Variants of a minibinder against a Cytospora Ecp2 domain protein

The surface that the binder covers on its target, an Ecp2 effector protein domain-containing protein from Cytospora, consists of several strands and their glycine-rich loops, where hydrophobic side chains lie among polar ones. All structures and binding outcomes described here are predictions, with no experimental measurement behind them.

Target sequence: MRATTIVSLIFAFIGAGGTASNPSKTRDQQVQILCDVQGYVVVEKVDDNIAHLRDLSGNATLGHQEGGGWCYRYSCSYESGIYGCNDNQYDANVPWSTLADYAQTVKDNCTKQLEDGKAHWKVIQGQAFDSNGWNVIVGLKDGTYC

Starting sequence of the 71-residue binder: SEVERQMREKLAKLKEAFPGAEVLEIKLSGPTRVPLPDGEDLLIKYYWVTIRTASGQIRRVHMTVFVVVPR

The predicted pose of the binder on its target:
Amino acid sequence: MRATTIVSLIFAFIGAGGTASNPSKTRDQQVQILCDVQGYVVVEKVDDNIAHLRDLSGNATLGHQEGGGWCYRYSCSYESGIYGCNDNQYDANVPWSTLADYAQTVKDNCTKQLEDGKAHWKVIQGQAFDSNGWNVIVGLKDGTYC
Amino acid sequence: SEVERQMREKLAKLKEAFPGAEVLEIKLSGPTRVPLPDGEDLLIKYYWVTIRTASGQIRRVHMTVFVVVPR
């Protein structure tokens, strides 16, 4: 049994990212996706997190802080979470449905199968950056269970 | 070290995704430990990396490093 399996799998998954260059709804939102630099966690409930956000009406208010990096975890299920983060020096009002769409995009681009010995999981972690200075993280920021 | 190797590779990917970005700060926010099957633990070290993009935006990028340790 080797830990190297987890580390090695982190680097295999980049090739499909070119689709973001097409004229599409993703292009209109100007989203940049970054996988494989953030850590993976074992995630079984990301769909529940996304459904939770889609069930909310109106907008999230993403706060701000000096130097950026304001974040709040808006959805959590076991070890799976969706965070809204803001690097602006002013609050960002983001529809809950937009946060869910960005989380879905992270799931679609950053999910991979992880095999370590006999274990077989789907793992996910990634960050979707909006050109207006805010972003969405899917994963578990500090290992806190819900 | 394995931590340094992983960070070097992840920083290279960051610079590919954000061409012309300058890394301003790398901050450890804290490790956590996740049980694995077969008697091992996964030690996860969380980093926040602050960059200035080529267009001058400040962005915070989450990076993590995985180290497997015996339980």
């Amino acid at each position: 049994m080797r830990a190297t399996t987890i580390v090695s799998l982190i680097f295999a998954f980049i090739g499909a990212g070119g689709t973001a260059s097409n004229p599409s709804k993703t292009r209109d939102q100007q989203v940049q996706i970054l996988c494989d630099v953030q850590g993976y966690v074992v995630v079984e409930k990301v769909d529940d997190n996304i459904a939770h956000l889609r069930d909310l009406s109106g907008n999230a208010t993403l706060g701000h802080q000096e130097g950026g990096g304001w974040c709040y975890r808006y959805s959590c299920s076991y070890e799976s979470g969706i965070y809204g983060c803001n690097d602006n020096q002013y609050d960002a009002n983001v529809p809950w449905s937009t946060l869910a769409d960005y989380a879905q995009t992270v799931k679609d681009n950053c999910t991979k199968q992880l095999e370590d010995g006999k274990a077989h999981w789907k793992v996910i972690q990634g960050q979707a950056f909006d050109s207006n200075g805010w972003n969405v993280i899917v994963g578990l920021k500090d290992g806190t269970y819900c | 070290s394995e931590v340094e190797r992983q960070m070097r590779e992840k920083l290279a990917k960051l610079k590919e995704a954000f061409p012309g970005a300058e890394v301003l700060e790398i901050k450890l926010s804290g490790p956590t430990r996740v049980p694995l099957p077969d008697g091992e633990d996964l030690l996860i070290k969380y980093y926040w990396v602050t960059i200035r993009t080529a267009s001058g935006q400040i962005r915070r990028v989450h990076m993590t490093v995985f180290v497997v340790v015996p339980r």

The binder's third strand hydrogen-bonds through its backbone to target Val37, Asp87 and Gln127. Its first helix lies against target Asp36 and Val37, the following loop reaches Gln32 and Phe129, and its second strand meets Cys71, Lys141 and Asp142. Each variant is made from, and compared with, the best design so far.

In round 1, A17N+V61W greatly weakens predicted binding. Binder Ala17, in the helix, only grazes target Gln32 and Leu34, while Val61, in the third strand, rests on target Phe129. The variant cannot be placed reliably, so its contacts are unknown. Tryptophan may be too bulky, or asparagine too polar beside Leu34, but the two effects cannot be separated.

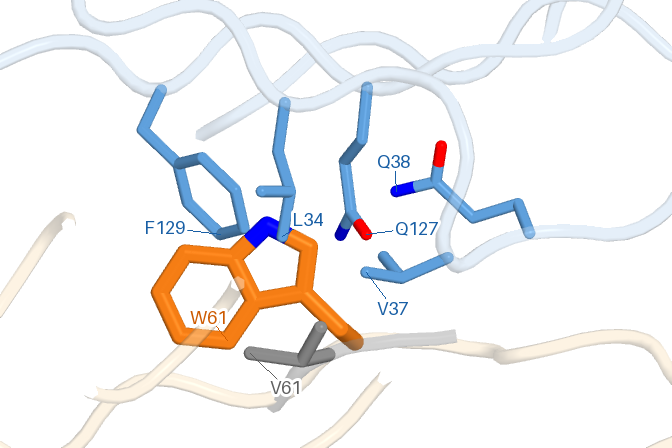
V61W, with the variant laid onto the earlier pose, shows the old side chain in gray, the new in orange, and target Leu34, Val37, Gln38, Gln127 and Phe129 in blue. In every panel, a dashed line is a polar contact in that particular model; the description keeps to bonds found in a majority of the models.

The thing to know about V68Y, in round 2, is that it leaves the modelled interaction about the same. Neither valine nor tyrosine at this third-strand position keeps a steady hold on the target, so the added ring appears to have no partner.

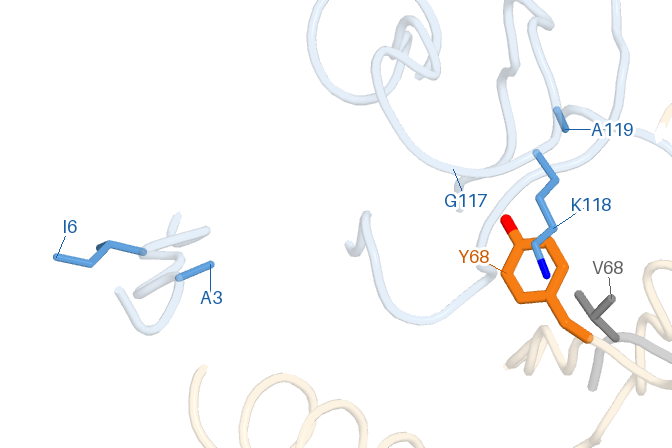
V68Y is shown with target Ala3, Ile6 and Lys118.

Round 3 tests F18A, and predicted affinity goes down. Binder Phe18, in the loop after the helix, lies against target Gln32 and Phe129, and alanine retains neither contact. The binder shifts, and its Arg59 loses contact with target Gly133 and hydrogen bonds to the backbone of Asp130 and Trp134. The ring may therefore help seat the neighbouring strand.

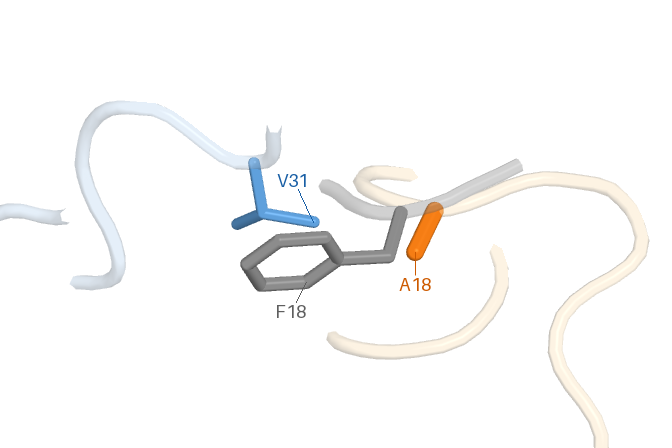
F18A appears near target Val31, with the old binder laid onto the new pose.

F18L, in round 4, is predicted to be detrimental to binding. Leucine still meets target Gln32 but misses Phe129, and binder Arg59 loses the same contacts as before. Hydrophobic character alone seems insufficient without the reach and flat face of the ring.

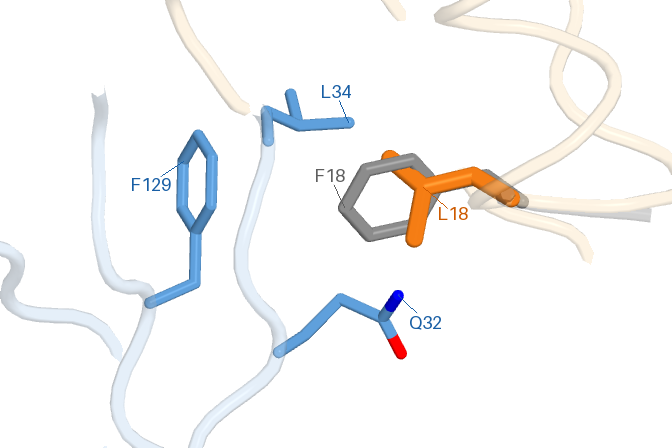
F18L is shown with target Gln32, Leu34 and Phe129.

Introducing Q6W in round 5 leaves computed affinity essentially unchanged. This helix position has no lasting target contact as either glutamine or tryptophan, and a large nonpolar surface generally helps only when it can be buried.

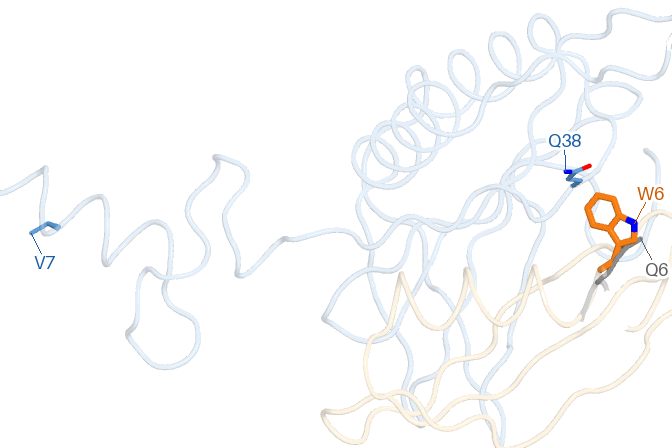
Q6W is drawn with target Val7 and Gln38.

In round 6, F18Q+M63H sharply weakens predicted binding. The binder's Phe18, against target Gln32 and Phe129, and its third-strand Met63, against target Val37, both become more polar, and no dependable arrangement of the complex emerges. Lost hydrophobic packing is a plausible cause, although neither change can be blamed alone. The starting design remains the best so far.

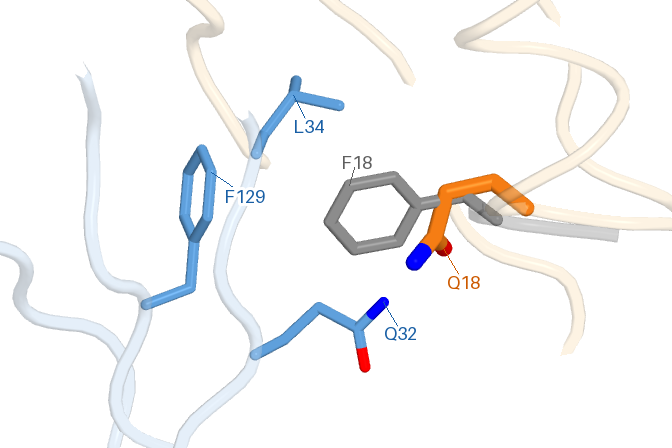
F18Q appears with target Gln32, Leu34 and Phe129, the variant laid onto the earlier pose.

What matters about R60H, in round 7, is that it strengthens the modelled interaction. Like arginine, this third-strand histidine lies against target Gly68, Gly69 and Asp87 and bonds through its backbone to Asp87 and Gln127. It adds a hydrogen bond to the backbone of target Gly67, while binder Arg59 loses its bond to Trp134 as the pose shifts. A compact polar ring may suit the exposed backbone of this glycine loop better than a long, flexible side chain. R60H is carried forward.

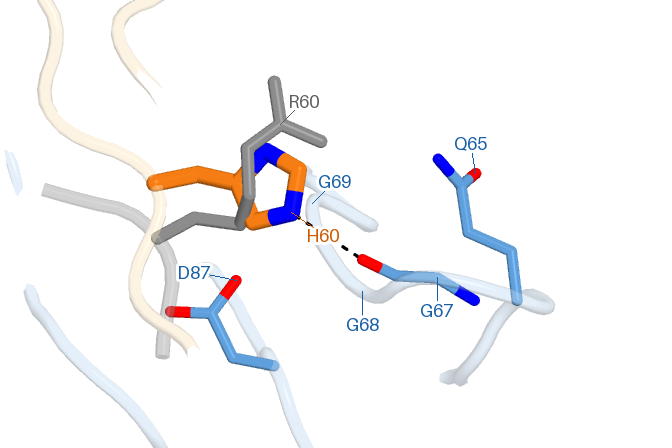
R60H is shown with target Gly67, Gly68, Gly69 and Asp87.

Round 8 tests E16Q, and predicted affinity stays level. Neither side chain at this helix position engages the target steadily. Binder Arg59 regains its bond to the backbone of target Trp134 without evident benefit, suggesting that this bond matters little.

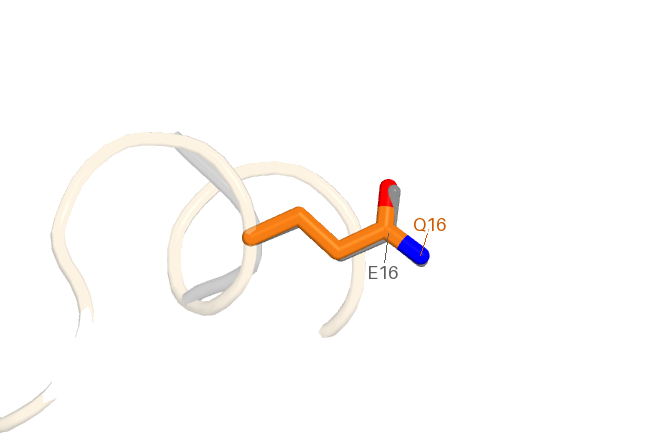
E16Q is shown with the old binder laid onto the new pose and no target residue near enough to draw.

E22L, in round 9, is expected to be neutral for binding. This first-strand position has no steady partner on the target, whether charged or hydrophobic. The bond from binder Arg59 to target Trp134 returns here too, again without gain.

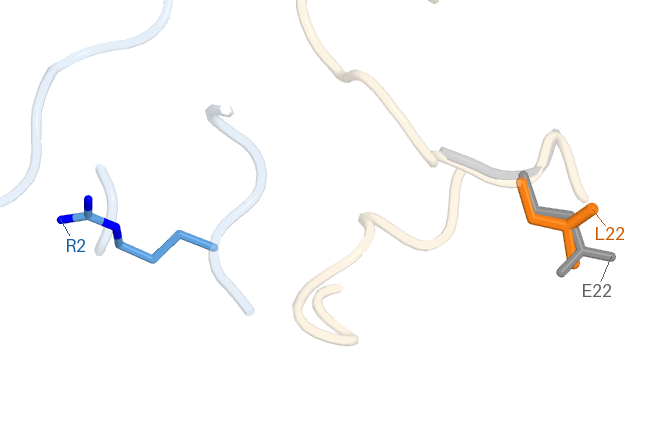
E22L is drawn with target Arg2.

Introducing A17V in round 10 increases computed affinity. Where alanine only brushes target Gln32, Ile33 and Leu34, valine settles against Ile33 and Leu34, and in the shifted pose its backbone hydrogen-bonds to Gln32. A modestly larger hydrophobic side chain probably fills space between the binder's helix and this target strand. A17V joins R60H in the best design so far.

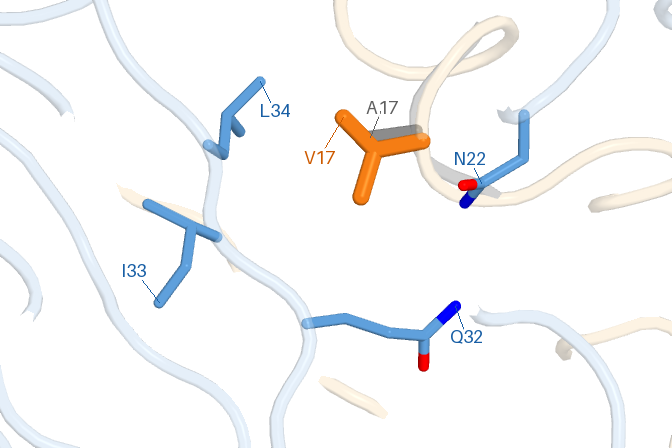
A17V appears with target Gln32, Ile33 and Leu34, the old binder laid onto the new pose.

In round 11, S55D leaves predicted binding much as it was. Neither serine nor aspartate in this binder loop holds a target contact, so the new charge apparently finds nothing to pair with.

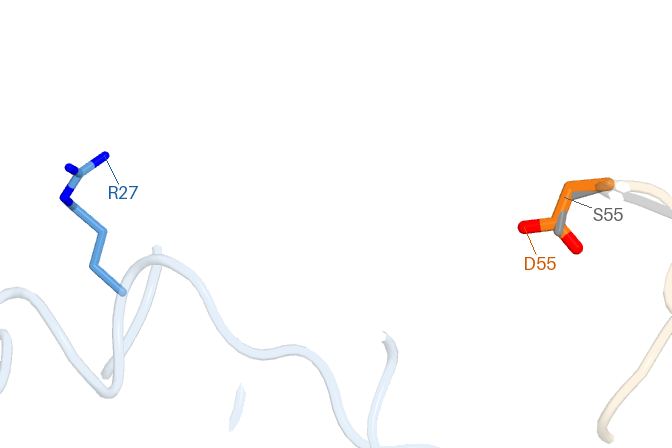
S55D is shown with target Arg27.

The point about F18A+K27R, in round 12, is that it greatly weakens the modelled interaction. Alanine again gives up target Gln32 and Phe129, while binder position 27, in the first strand, has no steady contact before or after. Binder Val17 leaves target Ile33, and binder Arg59 trades Asp130 and Gly133 for a hydrogen bond to Gln32. Round 3 implicates F18A, although the larger loss here could reflect K27R or the altered background.

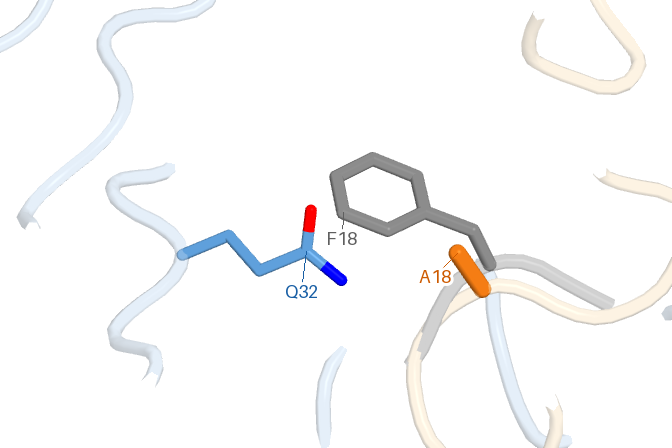
F18A appears beside target Gln32, with the old binder laid onto the new pose.

Round 13 tests F18Y, and predicted affinity falls. Tyrosine preserves the packing against target Gln32 and Phe129, but the binder moves, and its Val17, Gln57 and Arg59 lose hydrogen bonds to target Gln32, Ser131 and Asp130, respectively. The site may be unable to accept the extra hydroxyl without disturbing the surrounding fit.

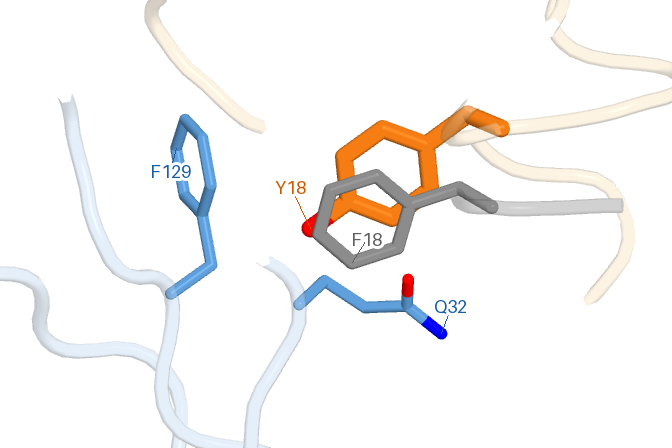
F18Y is shown with target Gln32 and Phe129.

L11I, in round 14, is predicted to be neutral for binding. Leu11 in the binder's helix touches target Phe13, outside the main site, whereas isoleucine has no steady contact. That peripheral packing seems dispensable.

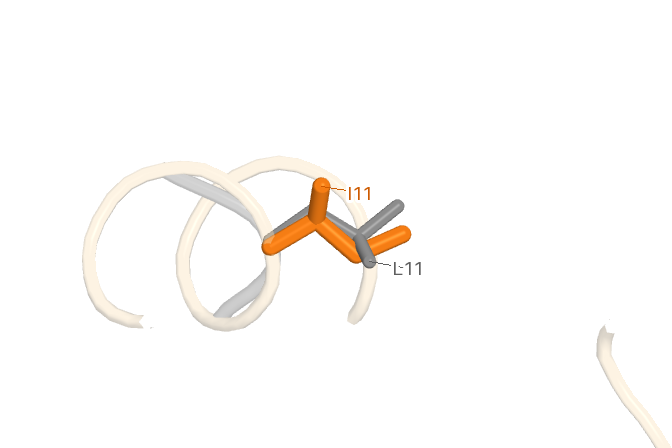
L11I is shown with the old binder laid onto the new pose and no target residue within drawing range.

Introducing P31V+H62L in round 15 raises computed affinity. Binder position 31, in the first strand, has no lasting target contact in either form. In the third strand, Leu62 keeps the histidine's packing against target Gln38 and Lys141 and its backbone bond to Gln127, gives up hydrogen bonds to Gln38 and Lys141, and reaches Ile137. Binder Tyr46 gains contact with target Leu140 but loses its bond to Gly143, and binder His60 loses its bond to Gly67. Added hydrophobic burial may outweigh these losses, though valine may also suit a strand better than proline does. Neither change is tested alone, and both are carried forward.

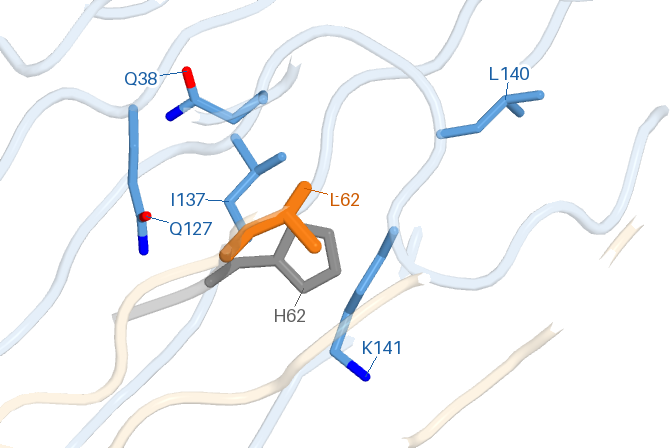
H62L is shown with target Gln38, Gln127, Ile137, Leu140 and Lys141.

In round 16, K10L+T64Q weakens predicted binding. In the binder's helix, Leu10 rests on target Val37 as lysine does. In the third strand, Gln64 keeps the backbone pairing with target Val37 and the packing against Gln38, but exchanges threonine's bonds to the backbone of Gln38 and Gly39 for bonds to Gln125 and the backbone of Leu140. The shorter threonine may hold the target loop more firmly, but removing the lysine's charge could also be responsible.

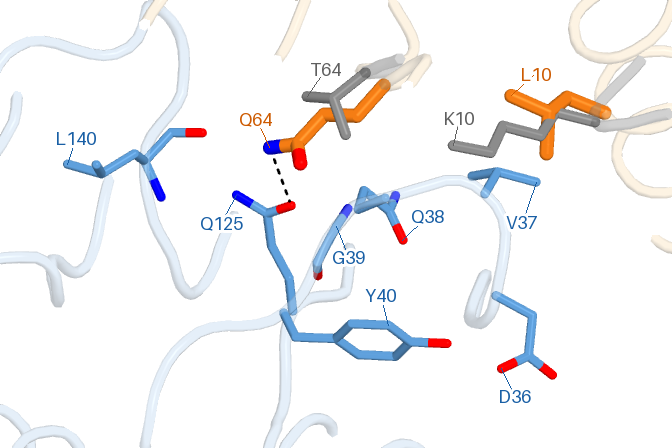
K10L+T64Q is drawn with target Asp36, Val37, Gln38, Gly39, Gln125 and Leu140.

The thing to note about S55D, repeated on the newer background in round 17, is that it leaves the modelled interaction about as strong. The loop residue still has no steady contact, and a new bond from binder Thr32 to the backbone of target Gly143 brings no clear advantage.

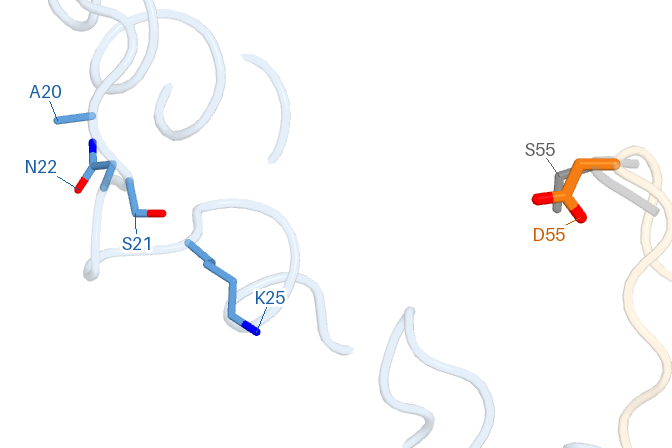
S55D is shown with target Ala20, Ser21, Asn22 and Lys25.

Round 18 tests R59K, and predicted affinity holds steady. Lysine at this third-strand position stays against target Phe129 but loses arginine's packing against Gly133 and its bonds to the backbone of Asp130 and Gly133. Binder Gln57 also loses its bond to target Ser131, and His60 its packing against target Asp87. The contacts do not explain this tolerance, which cautions against attributing the binder's sensitivity at Phe18 to lost Arg59 bonds alone.

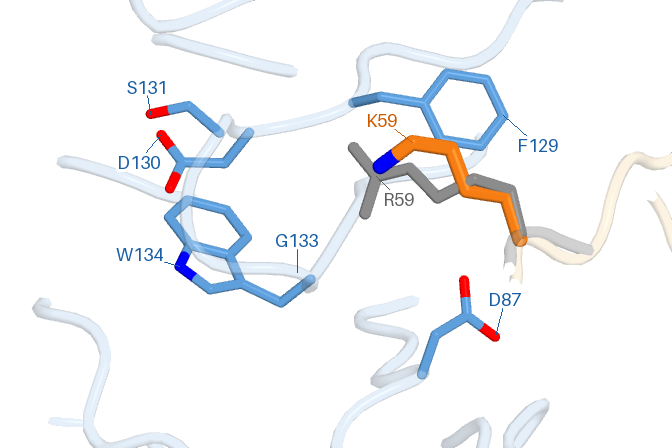
R59K is shown with target Asp87, Phe129, Asp130, Ser131 and Gly133.

The best design overall is that of round 15, which carries A17V+P31V+R60H+H62L. Its interface is modelled with confidence, and it is predicted to bind far better than the start.

Final sequence: SEVERQMREKLAKLKEVFPGAEVLEIKLSGVTRVPLPDGEDLLIKYYWVTIRTASGQIRHVLMTVFVVVPR

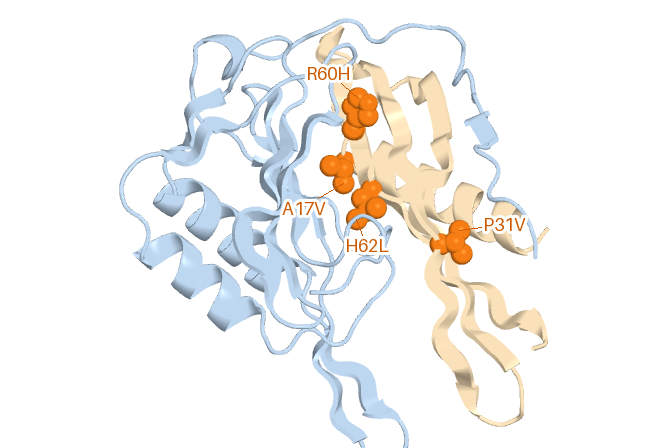
The whole final complex shows the target in pale blue and the binder in pale orange, with side chains that differ from the start as orange spheres.

Against this target, the predictions favor a binder strand whose backbone bonds to target Val37, Asp87 and Gln127, flanked by closely fitted side chains. The clearest preferences in the binder are phenylalanine at 18 against target Gln32 and Phe129, a small branched hydrophobe at 17 against Leu34, and histidine at 60 beside the glycine loop. Paired changes give less certain support to binder Leu62, near target Ile137, together with Val31, and to retaining Val61, Met63, Thr64 and Lys10. Binder Tyr46 and Trp48 cover the region around target Lys141, although neither is varied. The predictions disfavor alanine, leucine or tyrosine at binder position 18 and, more tentatively, great bulk at 61 or polar residues at 17 and 63. They offer no reward for single changes that add charge or hydrophobic surface where the binder has no steady contact with the target.